The surface this binder covers on Polyphosphatase, from Saccharomycetales, is a patch of loops where charged side chains lie among aromatic and aliphatic ones. The binder is a helical minibinder of 63 residues.

Target sequence: MEQSQNYNNPNLPVKSQTAREGRENQRYNSETGARIVAGCMCLNETKDKIIMISSSKHKNRWIVPKGGNELDESELETAVRETWEEAGVEGIIIKKLPVVLDSRGSQAPVIKGEFDPDVATPKSEFHFFELQVDQLSTSWPEMKKRQRRWCTYSEAKHELLKSKRPELVDALNMSSILKDTIDDENPKQDNY

Starting binder: SLKKYSPKYKRAVGYLKTLVIEHPEKLTKKEKKRLVKGFAKQLKADSPEAKAFREFAKEFLEQ

Computed backbone of the complex, before any changes:
């Protein structure tokens, strides 16, 4: 019997029509104190486009689906749930991307006490999964407060930089997305 | 109710809750006191947040 992973099934019993409320059990990294966030880089099958969603707070900003990892969920479970709630997207998990950090934090007391006063703890750490989109729903929990669109690599990079989220550009670059422009700062595909 | 508190308060409480649930073996009595003292210093003295954190800390230290 073959065994396959489908992000719709493994750890979520029912796809909800509403977003979870009152998430008071946010998970933090025990070693750094960073808030743990999970989400998806949702690519089409040809990998030349990614789903972006508008920010609920700033309608002119475009981001990717993500949210706080709660103590009752794995990072994968959070990533899948937030992707459904915010973007109405379902598909197949392809891989987990390397963790990226929002390093705008400040020093905080953490377990093991070896504190370097010259190093701030990260504010957040992001656990992204690459997802191949199978379905875009026309009805999803946050559809009234978020727009959704397909973006090329160049459009996604532009929007994430405009939103002052260079760590999300790093995650985008670690995904399988195909680049649609030649970067003057990086004129060939030598991968340095 | 909880959303009215600052990010520093939320981090203090959320981090300590994470430790209780996922890493209770790391929480000796000495470590609990050190963490409470460290987080309390990051909150504005005599603020509603500092008072709320001290009430949370009473429960945390008793576990």
């Amino acid at each position: 019997m073959e065994q396959s992973q489908n992000y719709n099934n493994p750890n979520l019993p029912v796809k909800s029509q509403t977003a979870r409320e009152g998430r008071e059990n946010q998970r933090y990294n025990s070693e750094t104190g960073a808030r743990i966030v999970a989400g998806c880089m949702c690519l089409n099958e040809t990998k030349d486009k990614i789903i972006m969603i508008s920010s609920s707070k700033h309608k002119n900003r475009w981001i990717v689906p993500k949210g706080g990892n709660e103590l009752d969920e794995s990072e994968l479970e959070t990533a899948v749930r937030e992707t459904w709630e915010e973007a109405g997207v379902e598909g197949i998990i392809i891989k987990k991307l390397p963790v990226v950090l929002d390093s705008r934090g400040s020093q905080a007391p953490v377990i093991k006490g070896e504190f370097d006063p010259d190093v701030a703890t990260p504010k957040s750490e992001f656990h992204f999964f690459e997802l191949q989109v199978d379905q875009l729903s026309t009805s999803w929990p946050e559809m009234k407060k978020r727009q959704r669109r397909w973006c090329t690599y160049s459009e996604a990079k532009h929007e994430l930089l405009k939103s002052k989220r260079p760590e999300l550009v790093d995650a985008l670059n670690m995904s399988s997305i195909l680049k649609d422009t030649i970067d003057d700062e990086n004129p060939k595909q030598d991968n340095y | 109710s909880l959303k009215k508190y600052s990010p520093k308060y939320k981090r203090a409480v959320g981090y300590l809750k994470t430790l209780v649930i996922e890493h209770p073996e790391k929480l000796t009595k000495k470590e609990k006191k050190r963490l409470v003292k460290g987080f309390a210093k990051q909150l504005k003295a005599d603020s509603p947040e500092a008072k709320a954190f001290r009430e949370f800390a009473k429960e945390f230290l008793e576990q």

All structures and effects here come from computed models of the interface, not from measurement. Each variant is made from, and compared with, the working design, meaning the best so far. Residues belong to the binder unless marked as the target's.

Problem: Would E22D, E31Q and L35E together be a step backward for this binder?

Solution: Yes, predicted binding worsens greatly. In the starting design, E22 on helix 1 forms a salt bridge with target R27. On helix 2, E31 grazes target I111 and L35 rests against target P109 and V110. The variant cannot be placed reliably. Shortening the acid or putting a charge against nonpolar residues could each be responsible.

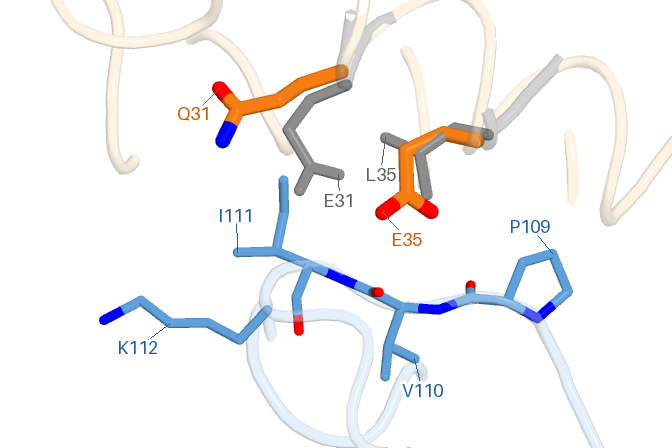
L35E and E31Q are laid onto the earlier pose near target P109, V110 and I111, with old side chains gray, new ones orange and target residues blue. These views use one predicted model apiece and draw its polar contacts as dashes; the text counts only contacts that most of the models share.

Problem: Is E22A something I'd regret ordering?

Solution: Probably; computed binding is far worse. Alanine removes the carboxylate that pairs with target R27, and no dependable binding position emerges. This suggests that the salt bridge anchors helix 1.

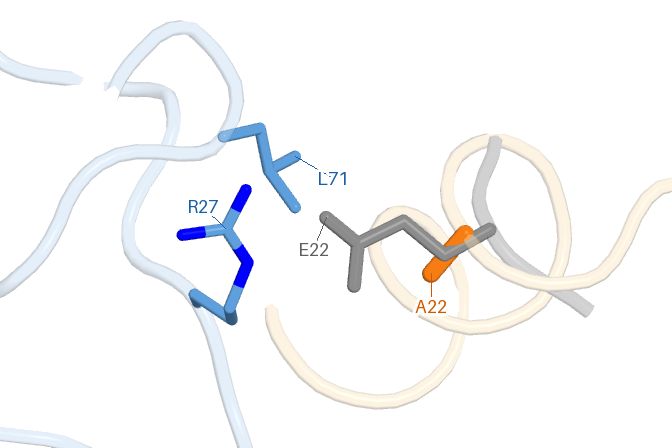
E22A is overlaid on the earlier pose beside target R27 and L71.

Problem: Does E22N enhance binding to the target?

Solution: No, it sharply reduces predicted binding, and the pose becomes uncertain. Asparagine can form hydrogen bonds, but it is neutral and shorter than glutamate. Polarity alone apparently does not satisfy target R27, and E22 stays.

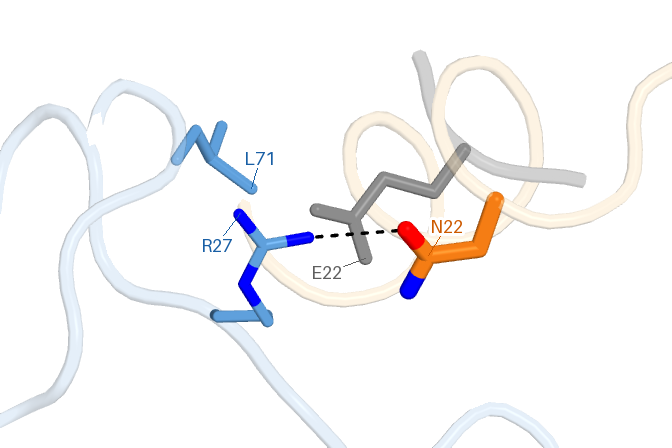
E22N is shown with target R27 and L71.

Problem: Does K10F lose or gain affinity relative to the working design?

Solution: It gains predicted affinity and is carried forward. The lysine on helix 1 only brushes target Y28, whereas phenylalanine lies against target R23 and E24. Charged residues have hydrocarbon stems, which plausibly offer the ring a surface.

The binder also shifts, so the gain may not all be local. K17 picks up a hydrogen bond to target N25 and contact with target L71. R11 loses its hydrogen bond to target S106, and R34 and L35 let go of target V110. Helix 2 now lies by target F115 and P117.

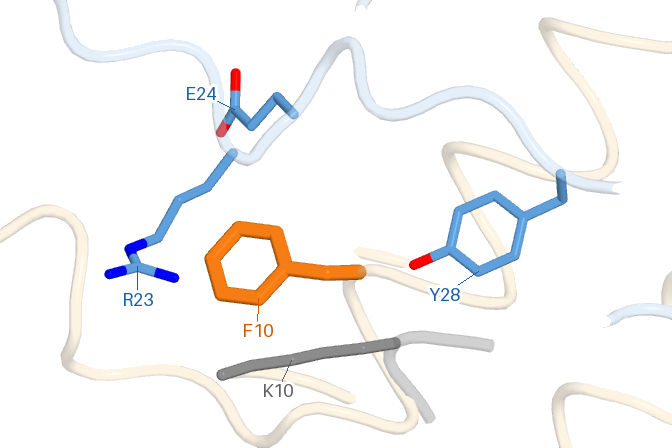
K10F appears with target R23, E24 and Y28.

Problem: Is Q42M worth pursuing?

Solution: Not for binding, which is predicted to be about the same, so Q42 stays. This helix 2 glutamine donates a hydrogen bond to the backbone of target P117, while methionine leans on that proline. L19 also gains contact with target S30. The added packing may offset the lost bond.

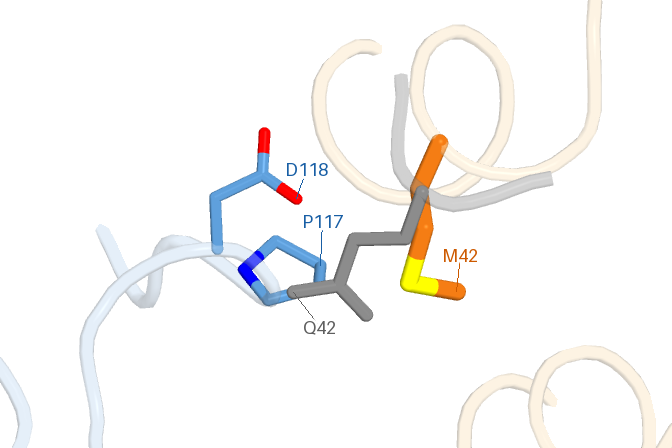
Q42M is drawn beside target P117 and D118.

Problem: Would L2Q with E31K be a step backward?

Solution: No, the prediction is more like standing still, and neither is kept. In a loop, L2 skims target R23, while the new glutamine lies against target E24. E31K removes a negative charge near target E114 but finds no lasting partner, and L19 again meets target S30. Relieving repulsion might be expected to help, yet this pair shows no net benefit.

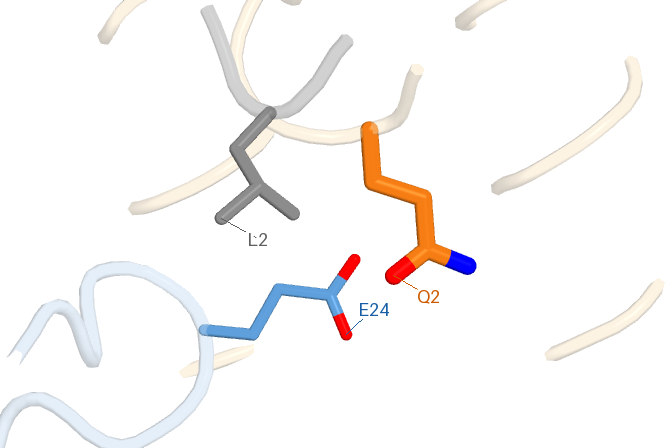
L2Q is shown near target E24, with the old binder laid onto the new pose.

Problem: Would I regret ordering F10Y, R11I and Y15F together?

Solution: Probably; modelled binding gets much worse. All three sit on helix 1, and the pose shifts. Y10 keeps the contacts with target R23 and E24, and I11 adds target V110, F115 and P122 to the existing contact with target Y28. Y15 nestles among target Y28, S30, G33 and F115 and hydrogen-bonds to the target S30 backbone, but F15 retains only target Y28. Losing the hydroxyl is a plausible cause, though it is not tested alone.

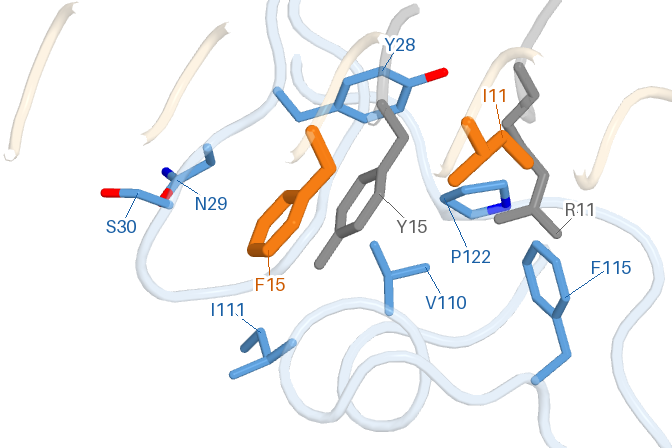
Y15F and R11I appear among target Y28, S30, V110, F115 and P122.

Problem: Does R34Y enhance binding?

Solution: No, it reduces predicted binding. R34 on helix 2 hydrogen-bonds to the backbone of target F115, whereas tyrosine rests on target K112 instead. A long, flexible donor seems to suit this loop better than a rigid ring.

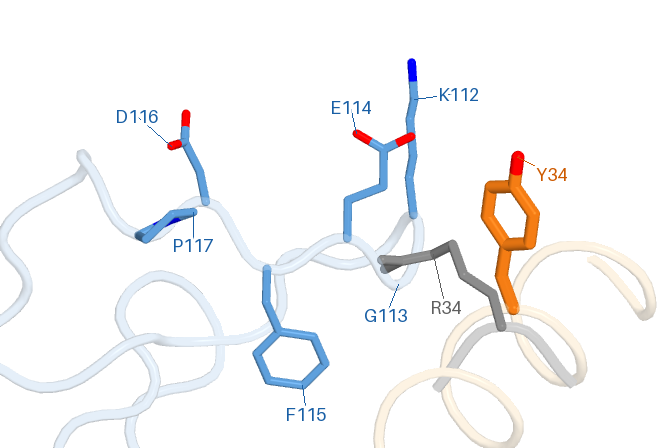
R34Y is shown along the target stretch from K112 to P117.

Problem: Could you tell me whether T18L loses or gains affinity?

Solution: It loses a great deal of predicted affinity. T18 on helix 1 hydrogen-bonds to the backbone of target Y28 and touches target L71. With leucine, the binder has no convincing placement. The larger side chain lacks a hydroxyl and may also crowd the target backbone.

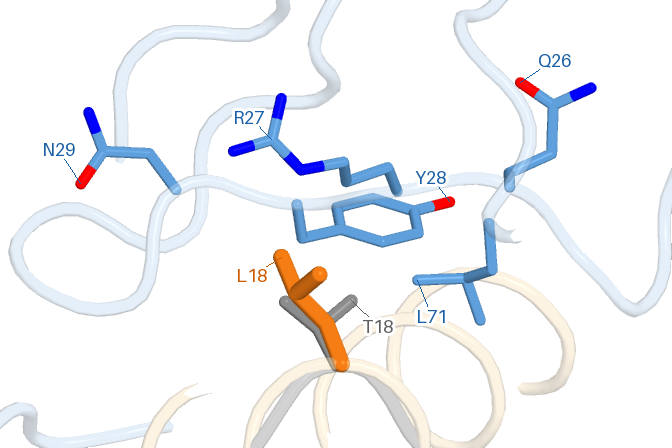
T18L is superimposed on the earlier pose near target R27, Y28 and L71.

Problem: Is K17P worth pursuing for binding?

Solution: No, it is expected to bind far worse. K17 hydrogen-bonds to target N25 and the target E24 backbone, and lies against target L71. Proline cannot donate those bonds and tends to disrupt a helix from within. Either effect could explain why the modelled complex becomes unreliable.

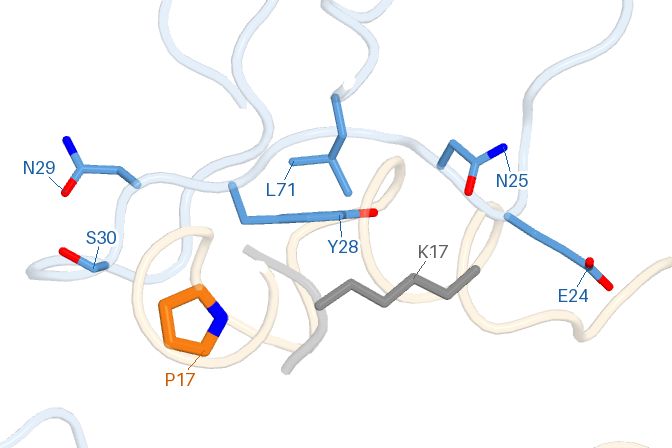
K17P is laid onto the earlier pose by target E24, N25 and L71.

Problem: Would L35Y set this binder back?

Solution: No, computed binding holds about level, and L35 stays. The helix 2 leucine sits against target P117, while tyrosine makes only glancing contact with target F115. That particular leucine contact therefore appears dispensable, at least when another bulky, uncharged residue stands in.

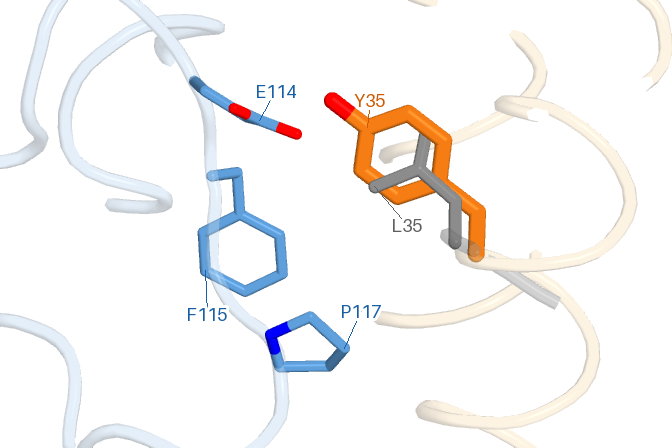
L35Y is drawn with target E114, F115 and P117.

Problem: Is a variant with Y15L, K17W and L19F an order I'd regret?

Solution: Probably; predicted binding falls steeply, and the binder's position is unresolved. These helix 1 substitutions remove the tyrosine that bonds to the target S30 backbone and the lysine that bonds to target E24 and N25. They also enlarge L19, which just reaches target S30. Lost hydrogen bonds and added bulk may both contribute.

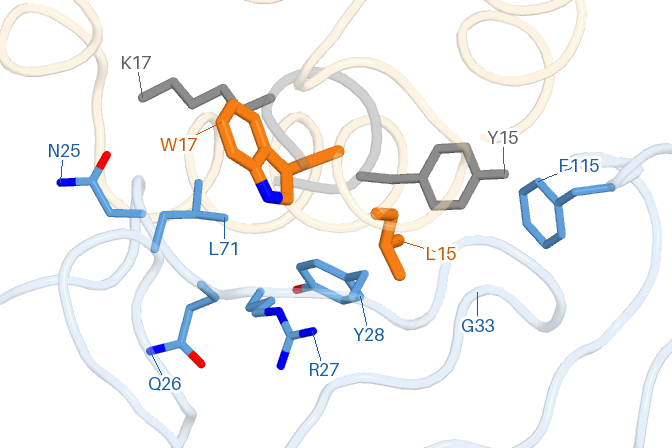
Y15L and K17W are overlaid on the earlier pose among target N25, Y28, G33, L71 and F115.

Problem: Does T18V with F39K enhance binding?

Solution: No, it greatly reduces modelled binding and leaves no trustworthy pose. Valine has threonine's shape but lacks the hydroxyl for bonding to the target Y28 backbone. F39K puts a charge where a helix 2 ring meets target F115 and P117. Both changes look unfavorable, and their effects cannot be separated.

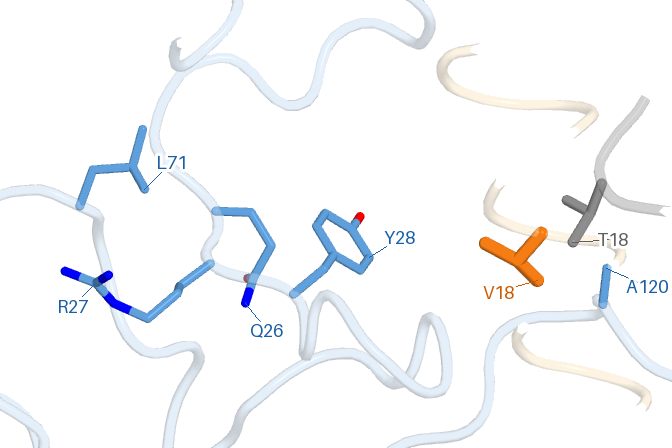
T18V appears beside target R27, Y28 and L71.

Problem: Does combining R11H, E22G and L35K lose or gain affinity?

Solution: It loses heavily in predicted affinity, with no clear docking arrangement. In the working design, R11 lies against target Y28, E22 pairs with target R27, and L35 covers target P117. Given E22A and E22N, losing the salt bridge may be enough, although the other substitutions could add to the damage.

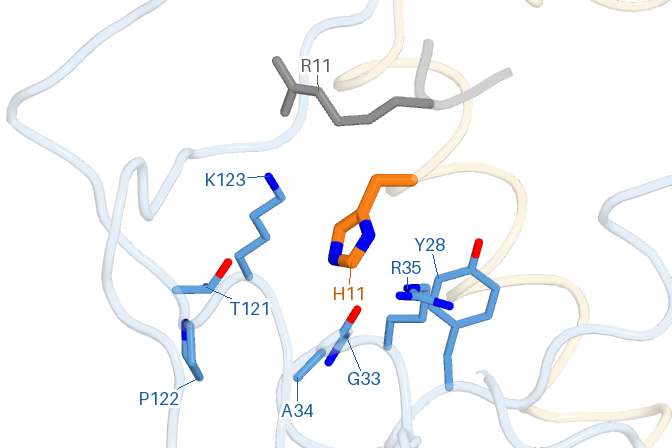
R11H is shown with target Y28, G33, R35 and P122.

Problem: Is E31N with E62A worth pursuing?

Solution: Yes, it is predicted to bind better, and both join the working design. E31 sits near the like charge of target E114, while neutral N31 has no persistent partner. Position 62 on helix 3 makes no stable target contact before or after. Elsewhere, loop residue H23 gains contact with target S30, and K26 hydrogen-bonds to the same serine. Reduced repulsion may help, but the variant containing E31K also removed that acid without a gain, so the explanation is incomplete.

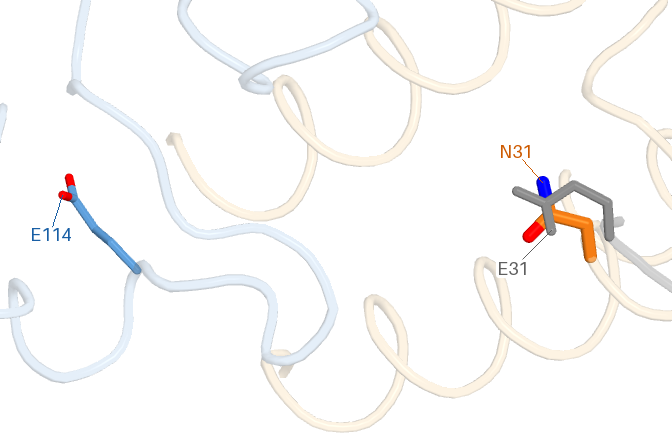
E31N is drawn with target E114.

Problem: Would L2K, I21A and D46N together be a step backward?

Solution: No, they are a predicted step forward, and all three are kept. Loop positions 2 and 46 have no lasting target contact in either form, and trimming I21 on helix 1 lessens its contact with target L71. Elsewhere, K41 gains a salt bridge with target D118. A more positive binder may suit the target's nearby acids, but contacts at the substituted positions do not explain the gain.

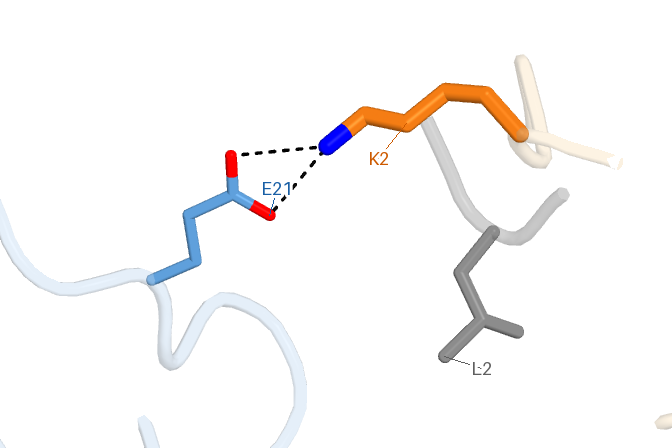
L2K is shown with target E21, the old binder laid onto the new pose.

Problem: Is F10K with T18G something I'd regret ordering?

Solution: Probably; computed binding is much worse, and neither is kept. K10 gives up the ring's contacts with target R23 and E24 and only grazes target Y28. G18 loses the hydrogen bond to the target Y28 backbone and hardly reaches target L71. Y9 also releases target E24, and K17 its bond to target N25. Earlier single substitutions at both positions suggest that each change contributes.

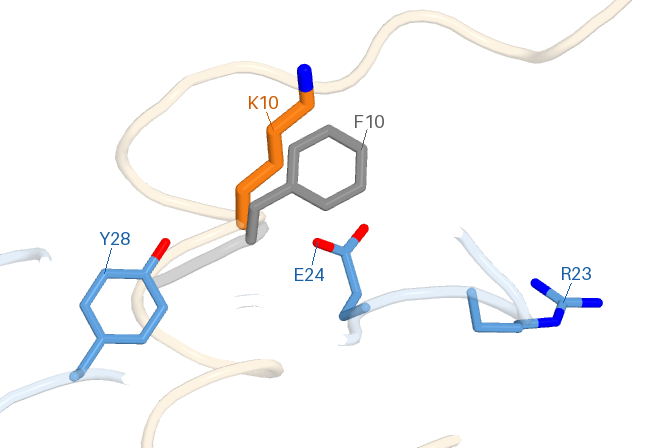
F10K appears with target R23, E24 and Y28.

The best design overall carries L2K, K10F, I21A, E31N, D46N and E62A, and is predicted to bind far better than the starting binder.

Final binder: SKKKYSPKYFRAVGYLKTLVAEHPEKLTKKNKKRLVKGFAKQLKANSPEAKAFREFAKEFLAQ

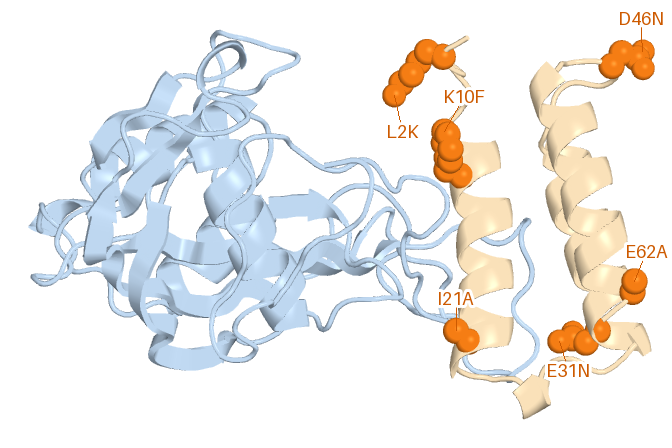
The final complex shows the target in pale blue and the binder in pale orange, with side chains that differ from the start as orange spheres.

Against this target, the predictions favor a binder whose first helix follows the target loop from R23 to G33. They favor an aromatic ring at position 10 against target R23 and E24, a small hydroxyl-bearing residue at 18 for the target Y28 backbone, and glutamate at 22 for target R27. Single substitutions support all three. Tyrosine at 15, reaching the target S30 backbone, and lysine at 17, bonding to target N25, also look important, though that evidence comes from combined substitutions and a proline.

Helix 2 covers target E114 to D118. Here the predictions prefer arginine to tyrosine at 34, and the final model has F39 against target F115 and P117 and K41 paired with target D118. Positions 35 and 42 tolerate tyrosine and methionine, respectively. Shedding acids at 31, 46 and 62 accompanies predicted gains, although none is isolated. The changes to avoid are removing the acid at 22, putting proline in helix 1 and stripping that helix's hydrogen-bonding groups. Less certainly, the predictions also disfavor charges at the nonpolar positions 35 and 39.